# Substitutions in a minibinder against an Actinomycetes transposase

A lone cysteine sits on a largely hydrophobic helix face of the target, a transposase family protein from Actinomycetes. That face and the neighboring loops form the site for a 71-residue minibinder. All the structures and binding effects described here are computed, and none has been measured.

Target sequence: MRRNESQAVAGELFGCSQSTVSRVTRRLRPLLRQATAEFAGEIRGQAKRSAVIVDGFLAPTGERTGVAGMFSGKRRQVGFNIQAVADLTGRLVDTGLPVPGARHDSKALAESGIADRWASHLRPGGPGMLADLGYLGTAAITGVRKPPGRQLTDVHRACNTAINRLRAAVERCISHLTSWKVLDTGWRGRLNDFPEVLRTVTGLEIYRTWG

Starting binder sequence: MYEEKLREIVKELEESGGKLSPELFERLKKKVEEFERDVREDPDFNPAALNLGRTLMFILRVYYEESKEEK

Computed backbone of the complex, before any changes:
């Protein structure tokens, strides 16, 4: 069955090297790619009924001559800023297009295409997209930063506490994504090939956790 | 003025332990909606206060959905 075959491939790729992921992508491109993309679309559709959490992480690439903006000052490493979306239990539901690592998360939300794809969650009255303070200035639900020289009000403190409790689940999502070697130890292939690799890993991870 | 209304909402939410019956959810939802209306009608409109209303509404909805799943 296609679903059982996809689960087997996901299990094999978890922890696999960069070259293994690239080779599997090329070999399984026809039907498996279609089946995982269809499944990921169904999960994203289900997830749109409820609140979600967004967070970013760095997928290392190493130094790349002639490519600007890849160093993330926040993460102190060269690579791509990856915007990941999880449900409230910490399961992956989406990733955006890779963005240069120097981009702050608030900018990367839009540049990755996540803000457009999840626009319903960024509108007043929508289900809501929860994020940390690095997303201030977006329409995501964040807490508030403590004002200089003043304490947060009891109401703002309670809201921050609730937000942080709910957002904690995204750590599981990020941990699972960074268990893929291609996202953890570094992408050594051509930068132009990385979006397809990320899309493949995203689809496999969604299938692995929701399937 | 706004602070007292908001403190009442937060106090009730905290006393529930985040477990919202349908009746409690609707009551708190109405209080947040009233707060948001008051802010919009205030001649000294404050966008930060509307953002706080949105945040409270979000928290209420998520806690209510969690409470339903525990039943």
């Amino acid at each position: 069955m296609r679903r059982n075959e996809s689960q087997a491939v996901a299990g094999e790729l978890f922890g696999c090297s960069q070259s293994t992921v690239s080779r599997v992508t090329r070999r399984l491109r026809p039907l498996l790619r279609q089946a995982t993309a269809e499944f990921a679309g169904e999960i994203r559709g289900q997830a749109k009924r409820s609140a979600v959490i967004v967070d970013g992480f760095l997928a290392p690439t190493g130094e790349r001559t002639g490519v600007a903006g890849m160093f993330s000052g926040k993460r102190r490493q060269v690579g791509f800023n990856i915007q990941a979306v999880a449900d409230l239990t910490g399961r992956l539901v989406d990733t955006g297009l890779p963005v240069p690592g120097a981009r702050h998360d608030s900018k990367a939300l839009a540049e990755s295409g996540i803000a457009d794809r999840w626009a319903s969650h960024l509108r007043p009255g929508g289900p809501g997209m929860l994020a940390d303070l690095g997303y201030l200035g977006t329409a995501a639900i964040t807490g508030v930063r403590k004002p200089p020289g003043r304490q947060l009000t009891d109401v703002h403190r309670a809201c921050n506490t609730a937000i942080n409790r709910l957002r904690a689940a995204v750590e599981r999502c990020i941990s699972h994504l960074t268990s893929w070697k291609v996202l953890d130890t570094g992408w050594r292939g051509r930068l132009n090939d990385f979006p397809e690799v990320l899309r493949t890993v995203t689809g496999l991870e969604i299938y692995r956790t929701w399937g | 003025m706004y602070e007292e209304k908001l403190r009442e909402i937060v106090k009730e939410l905290e006393e529930s332990g985040g477990k919202l019956s349908p009746e409690l959810f609707e009551r708190l939802k109405k209080k947040v909606e009233e707060f948001e209306r008051d802010v919009r009608e205030d001649p000294d409109f404050n966008p930060a206060a509307l953002n706080l209303g949105r945040t409270l509404m979000f928290i209420l909805r998520v806690y209510y959905e969690e409470s339903k799943e525990e039943k």

In the starting model, binder helix 3 runs along the target helix that carries V155, H156, C159, A162, I163, R165 and L166. It also reaches target loop residues, including A51, L88, L130 and I141. Binder helix 1 lies against the target's V155 and A158. Every substitution is in the binder, and each step is built on the best design so far and compared with it.

1. V62A trims a helix 3 valine that rests against the target's L88 and L166. The variant is predicted to bind more strongly than the starting design. The alanine keeps only the L166 contact, while binder Y63 gains one with target A162. A smaller side chain may let this part of the helix settle more comfortably against the target. V62A is carried forward.

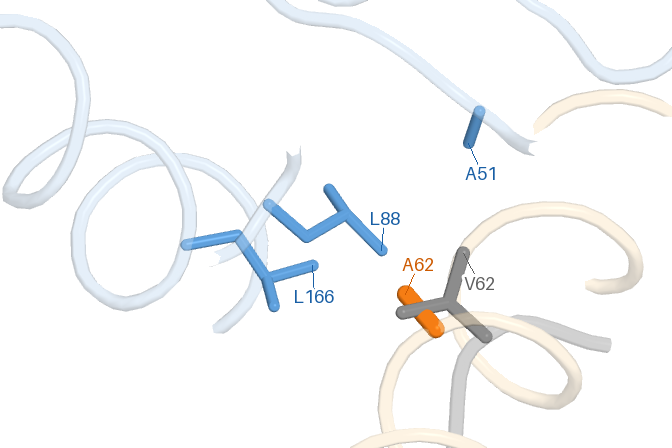
V62A is shown with the old side chain in gray, the new one in orange, and target residues A51, L88 and L166 in blue. Throughout, dashed lines are the polar contacts of just the one model drawn; the text goes by what most predictions agree on, which may be fewer bonds.

2. N46D+I59L+E66L changes a loop asparagine with no lasting target contact, a helix 3 isoleucine lying on target C159 and A162, and a helix 3 glutamate salt-bridged to target R165. The predicted effect on binding is favorable. L59 keeps the old contacts and adds target I163, while L66 trades the salt bridge for packing against target L88. Binder A62 also reaches L88, the backbone of binder G17 hydrogen-bonds to R165, and binder Y63 stops packing against that arginine and hydrogen-bonds to the backbone of A162. Better hydrophobic fit is a plausible reason, though no one substitution can take the credit. All three are carried forward.

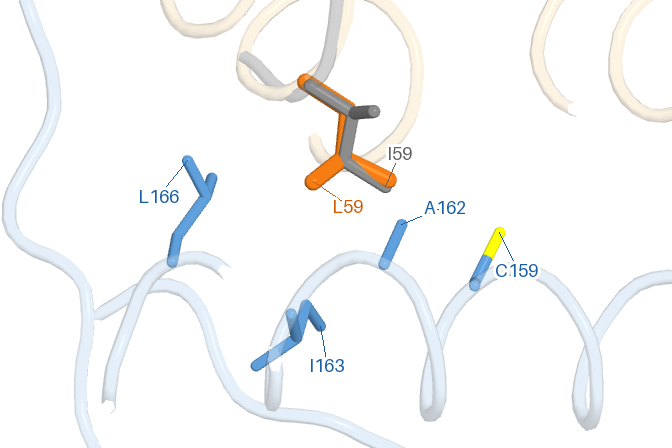
I59L is shown with target residues C159, A162, I163 and L166.

3. N51Q lengthens a helix 3 asparagine that has no regular partner on the target. Think of it as neutral for predicted binding. The glutamine only grazes target I141, apparently too lightly to matter, and it is not kept.

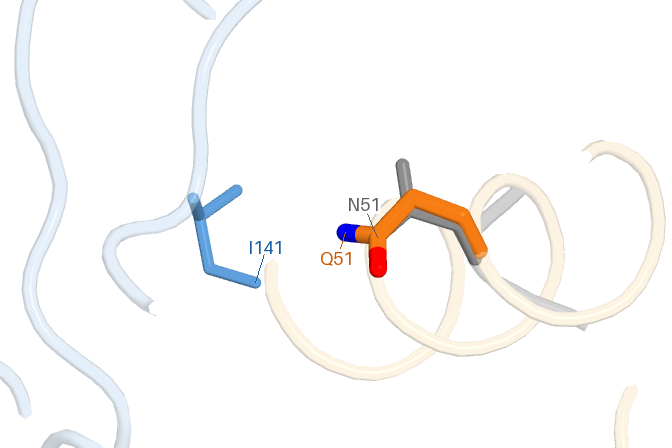
N51Q is shown with target residue I141.

4. E14Q+N51Q+M57R combines that glutamine with changes to a helix 1 glutamate that brushes target A158 and a helix 3 methionine that makes no consistent contact. The variant is predicted to bind about as strongly as the best design so far. Q14 still brushes A158, Q51 grazes target I141, and R57 finds no partner. These positions seem peripheral, and none of the substitutions is kept.

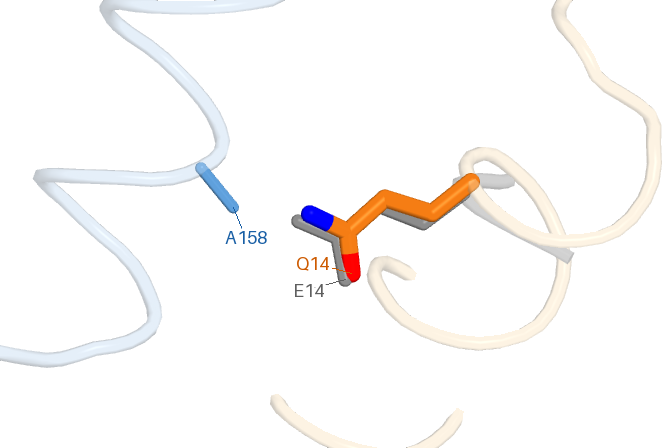
E14Q is shown with target residue A158.

5. L6M+A48L+M57R alters a helix 1 leucine seated on target V155, along with A48 and M57 of helix 3, neither of which engages the target. The computed effect on binding is strongly unfavorable. M6 only skims V155, L48 skims target H156, and R57 stays unengaged. Binder V10 loses target V155 and A158, and binder T55 loses target I141, although binder R7 picks up V155 and binder E65 gains contacts with target S50 and A51. Helix 1 appears less well seated, but the responsible substitution cannot be identified from this step. The set is dropped.

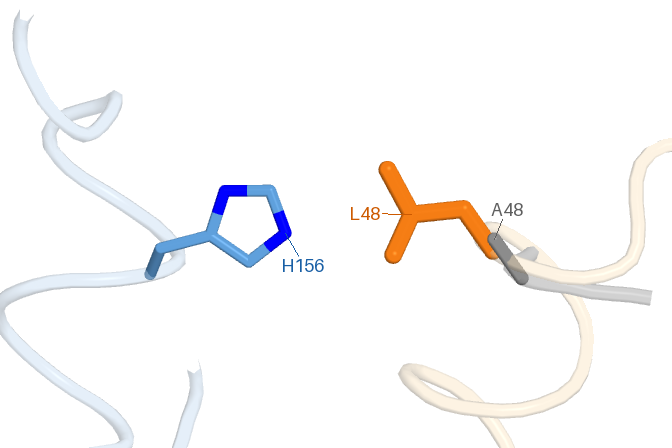
A48L is shown with target residue H156.

6. A48L alone enlarges the alanine early in helix 3, which has no stable contact with the target. Think of it as a large downgrade to predicted binding. The leucine finds no stable contact either, while binder V10 loses target A158 and binder Y63 gains packing against target R165. These small changes do not explain so large a loss. Still, A48L by itself could account for the result of step 5, and the alanine stays.

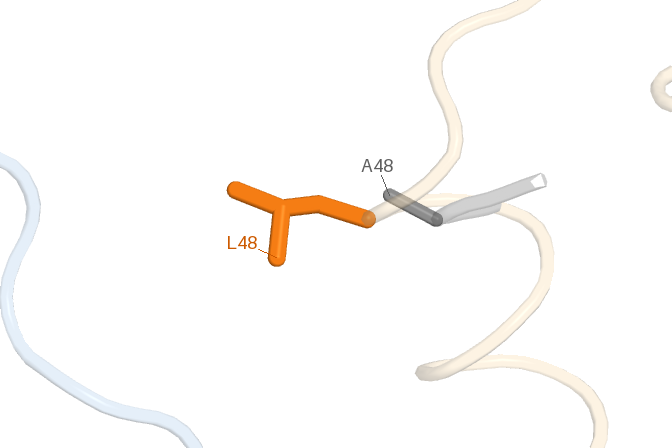
A48L is shown with no target residue near enough to be drawn.

7. G18M+A48L+L52A joins the same leucine with changes to a loop glycine at the edge of target R165 and a helix 3 leucine that covers target V155 and H156. The variant is predicted to bind less strongly than the best design so far. M18 lies along R165, but the hydrogen bond from binder G17 is gone. L48 and A52 only graze H156, and binder V10 loses V155. Shortening L52 removes packing, yet the penalty is milder than for A48L alone, so its own cost is unclear. None of the three is kept.

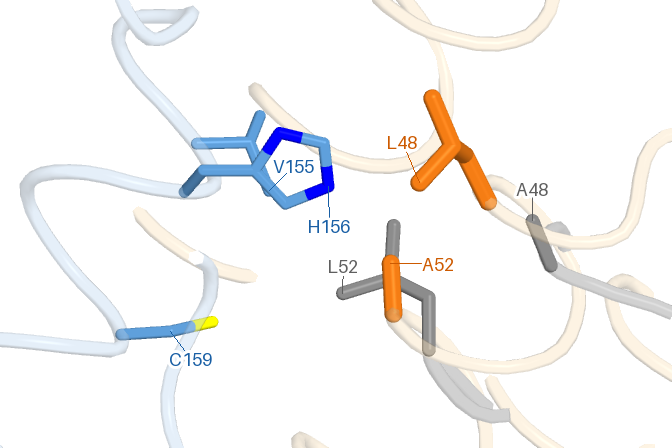
L52A and A48L are shown with target residues V155, H156 and C159.

8. F58I+Y63E+L66M reworks helix 3, where F58 nestles among target A51, G128, L130 and I141, Y63 holds target A162 and L166, and L66 meets target L88. The predicted effect on binding is unfavorable. The binder shifts on the target: I58 keeps A51 and L130 but exchanges G128 and I141 for L88 and L166, E63 forms a salt bridge with target R165, and M66 disengages. Binder D46 and A48 now meet target H156, while binder V10 loses its packing and G17 its hydrogen bond. Removing both aromatic rings may cost the helix its seating. The set is not kept.

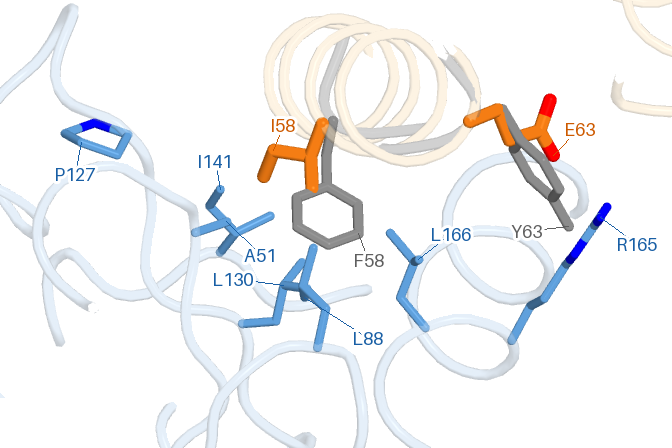
F58I and Y63E are shown, with the old binder laid onto the new pose, beside target residues A51, L88, P127, L130, I141, R165 and L166.

9. M57R alone puts a charge in place of the helix 3 methionine that has no persistent target partner. Think of it as a neutral substitution for modelled binding. The arginine is equally unengaged, which agrees with step 4 and suggests it was a bystander in step 5. The methionine stays.

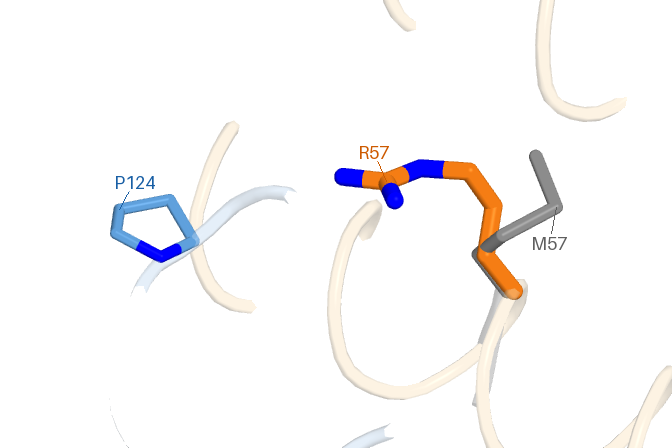
M57R is shown with target residue P124.

10. L6V+A62L+E69L shortens the helix 1 leucine on target V155, enlarges the helix 3 alanine against target L88 and L166, and replaces a late helix 3 glutamate that brushes target T89. The variant is predicted to bind far less strongly than the best design so far. The binder cannot be placed reliably, so there are no new contacts to read. Crowding at position 62 would fit the gain from shrinking it in step 1, but the other substitutions may contribute. All are dropped.

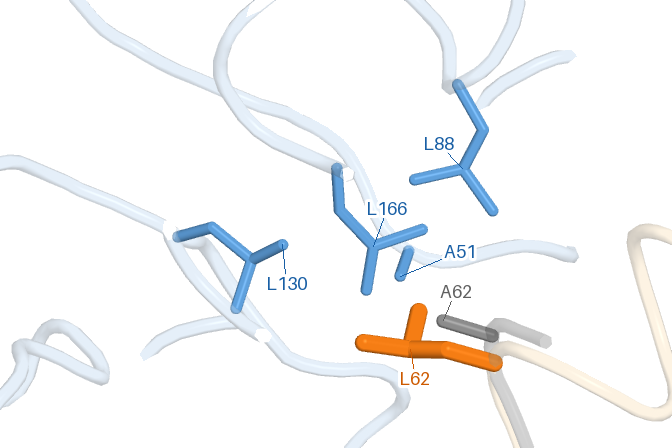
A62L is shown with target residues A51, L88, L130 and L166.

11. G18M alone gives a side chain to the loop glycine that just reaches target R165. Its computed effect on binding is essentially null. Both M18 and binder Y63 now lie against R165. Packing on a flexible, probably exposed arginine may be worth little, or may be offset by losing glycine's backbone freedom. The glycine stays.

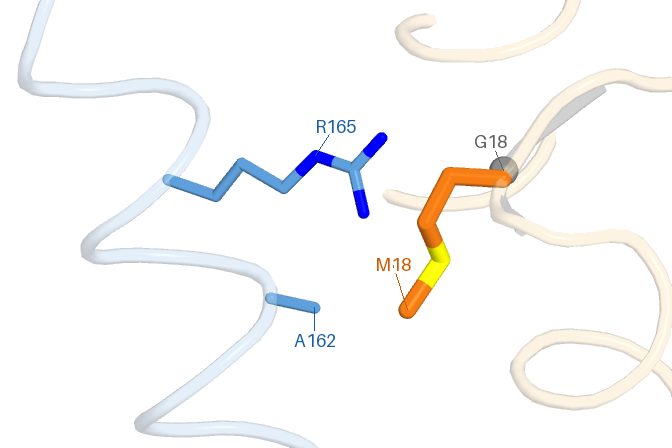
G18M is shown with target residues A162 and R165.

12. E3D+R54F+L66M changes a helix 1 glutamate that skims target T153 and V155, the leucine on target L88, and a helix 3 arginine that hydrogen-bonds to the backbone of target A139 while lying across target I141. Think of the set as a large downgrade to predicted binding. D3 loses touch, F54 only grazes target P124, and M66 contacts target L88 and T89. Binder T55 loses I141, and binder A62 loses L88. The arginine is the likeliest source of the loss, since phenylalanine cannot replace its hydrogen bond, but that change is not isolated. Nothing is carried forward.

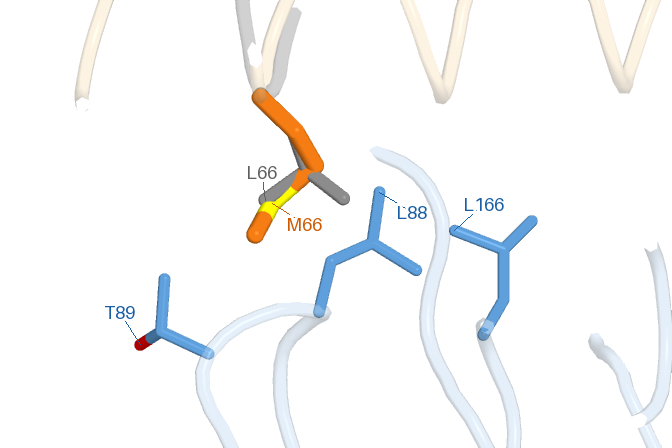
L66M is shown with target residues L88, T89 and L166.

13. V10E+G18K+R54E puts charges on the helix 1 valine against target V155 and A158 and on the glycine near target R165, and reverses the charge of the arginine at target A139 and I141. The variant is expected to bind much less strongly than the best design so far. E10 and E54 keep only glancing contacts, and K18 brings a positive charge close to R165. Binder G17 and Y63 lose their hydrogen bonds, and binder T55 exchanges I141 for target I163. Repulsion, a charge against a hydrophobic patch and the lost A139 bond could all contribute. The set is dropped.

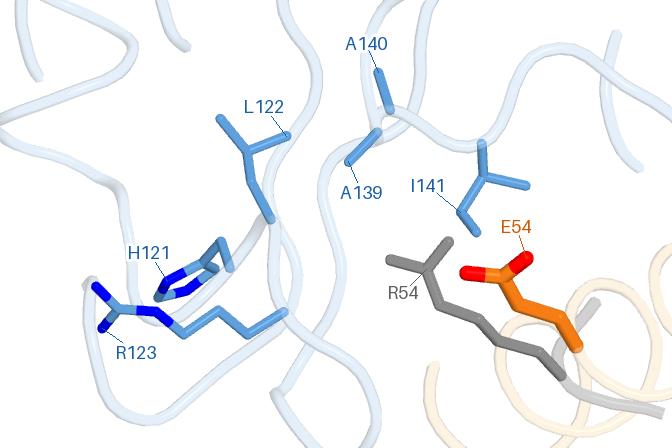
R54E is shown with target residues H121, L122, R123, A139, A140 and I141.

14. V10R changes only the valine that sits against target V155 and A158. The predicted effect on binding is strongly unfavorable. The arginine lies against target D154 and V155 but leaves A158. Binder N51 now hydrogen-bonds to the backbone of target G143, binder L52 and T55 reach target V144, and binder G17 loses target R165. The patch probably suits a compact nonpolar side chain, with a long charged one disturbing the fit despite the added contacts. The valine stays.

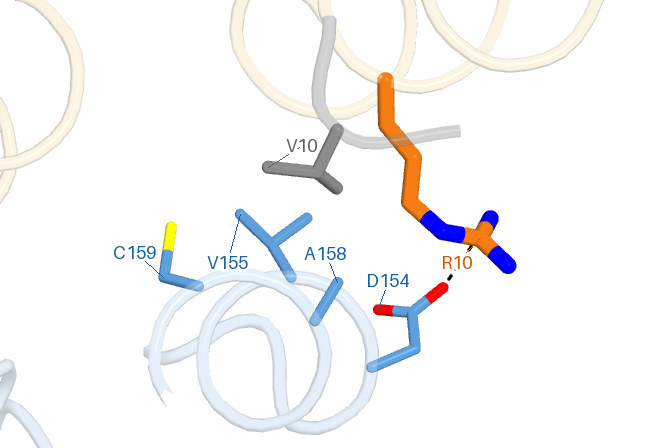
V10R is shown with target residues D154, V155, A158 and C159.

15. R54E+F58K+Y63E replaces the arginine at target A139 and I141, the phenylalanine among the target's loops, and the tyrosine on target A162 and L166. Think of it as a downgrade to predicted binding. E54 just reaches target P124, K58 lies against target P127 and I141, and E63 keeps L166 and forms a salt bridge with target R165. Binder G17, L52 and T55 lose target R165, H156 and I141, respectively. As in step 8, the salt bridge seems unable to repay what is lost. The contacts do not explain why the penalty is milder than in steps 12 and 13. The set is not kept.

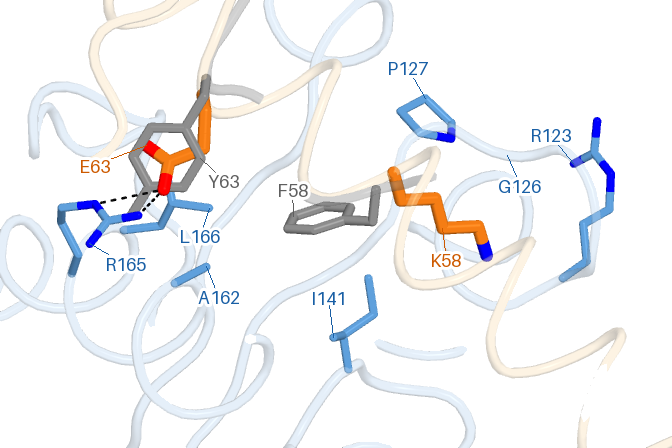
F58K and Y63E are shown with target residues R123, G126, P127, I141, A162, R165 and L166.

16. R54Y+F58W+L59W puts large aromatics in place of that same arginine and phenylalanine and of the leucine on target C159, A162 and I163. The computed effect on binding is strongly unfavorable. No trustworthy arrangement of the complex emerges. The middle of helix 3 may fit too closely to accept so much bulk, though no single ring can be blamed. All three are dropped.

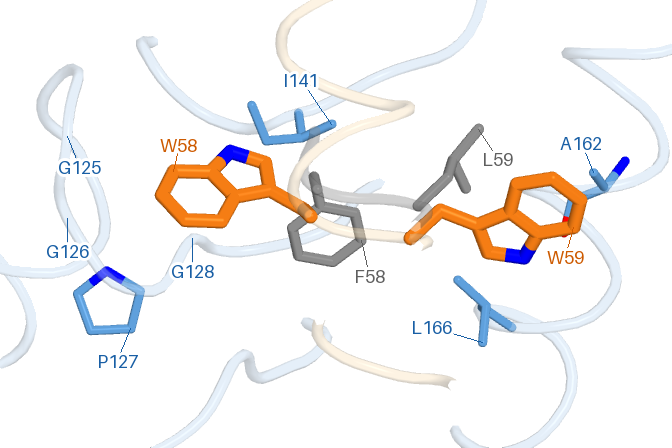
F58W and L59W are shown with target residues G125, G126, P127, G128, I141, A162 and L166.

17. Y63H substitutes a smaller ring for the tyrosine that rests on target A162 and L166 and hydrogen-bonds to the A162 backbone. The variant is predicted to bind less strongly than the best design so far. Histidine preserves the packing but not the hydrogen bond, and the bond from binder G17 to target R165 also disappears. This suggests that the reach of the tyrosine hydroxyl matters in addition to the ring. The tyrosine stays.

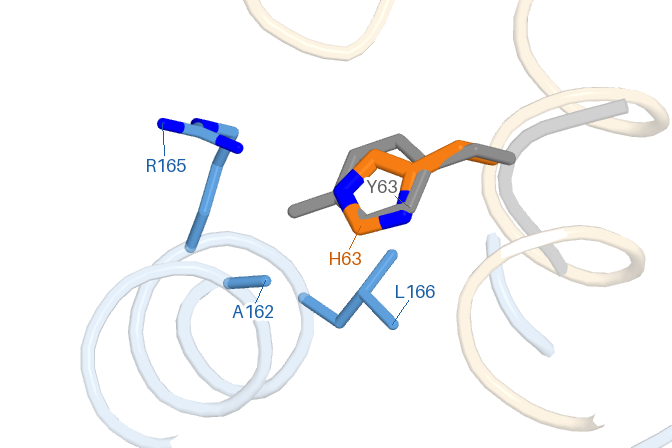
Y63H is shown with target residues A162, R165 and L166.

18. E3Q+R7E+L59A changes two helix 1 residues in light contact with target V155, the first also with target T153, and truncates the leucine on target C159, A162 and I163. Think of it as a large downgrade to expected binding. Q3 disengages, E7 still brushes V155, and A59 only grazes target I163 and L166. Binder L52 moves from V155 to C159, binder T55 gains I163, and binder Y63 gains target R165. A hollow left at the center of the interface is the likeliest cause, although the helix 1 charges change too. The set is dropped.

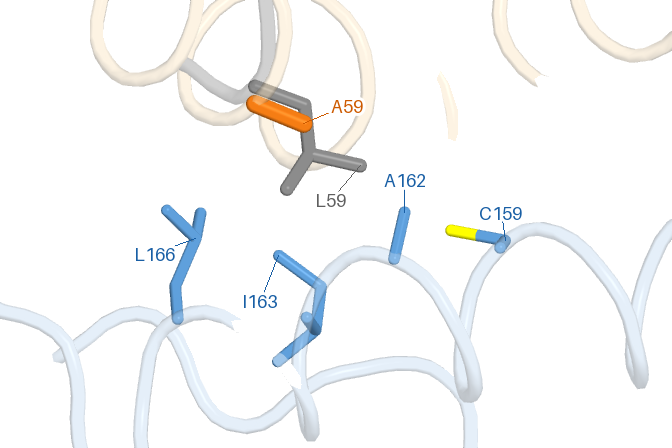
L59A is shown with target residues C159, A162, I163 and L166.

The best design overall comes from step 2 and carries N46D+I59L+V62A+E66L. It is predicted to bind far more strongly than the starting design, and its interface is modelled with confidence.

Final binder sequence: MYEEKLREIVKELEESGGKLSPELFERLKKKVEEFERDVREDPDFDPAALNLGRTLMFLLRAYYELSKEEK

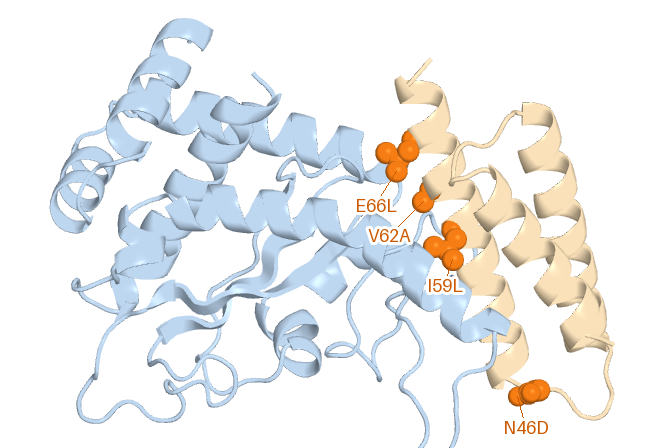
The whole final complex is shown with the target in pale blue, the binder in pale orange, and the side chains that differ from the start as orange spheres.

Against this target, the predictions favor a helix with a closely fitted hydrophobic face. On the binder, that means L59 over target C159, A162 and I163, flanked by T55 and L56 at the cysteine and L52 at target V155 and H156. They favor phenylalanine at 58 among target A51, G128, L130 and I141, a small alanine at 62 against target L88 and L166, and leucine at 66 beside L88. From helix 1, nonpolar L6 and compact V10 cover V155.

Around this core, the favored design makes hydrogen bonds that mostly involve backbone: binder R54 to target A139, binder Y63 to target A162, and binder G17 to target R165, with binder E65 also bonding to target S50. Single substitutions support the binder's V10, A48, A62 and Y63, while the case for R54, F58, L59 and L66 rests on combined changes.

The substitutions N51Q, M57R and G18M, and E14Q in combination, offer no predicted gain. The predictions argue against a charge at binder position 10, leucine at 48 and histidine at 63. Less directly, they also argue against replacing R54 or F58, adding bulk at 62, or making position 59 much larger or smaller than leucine.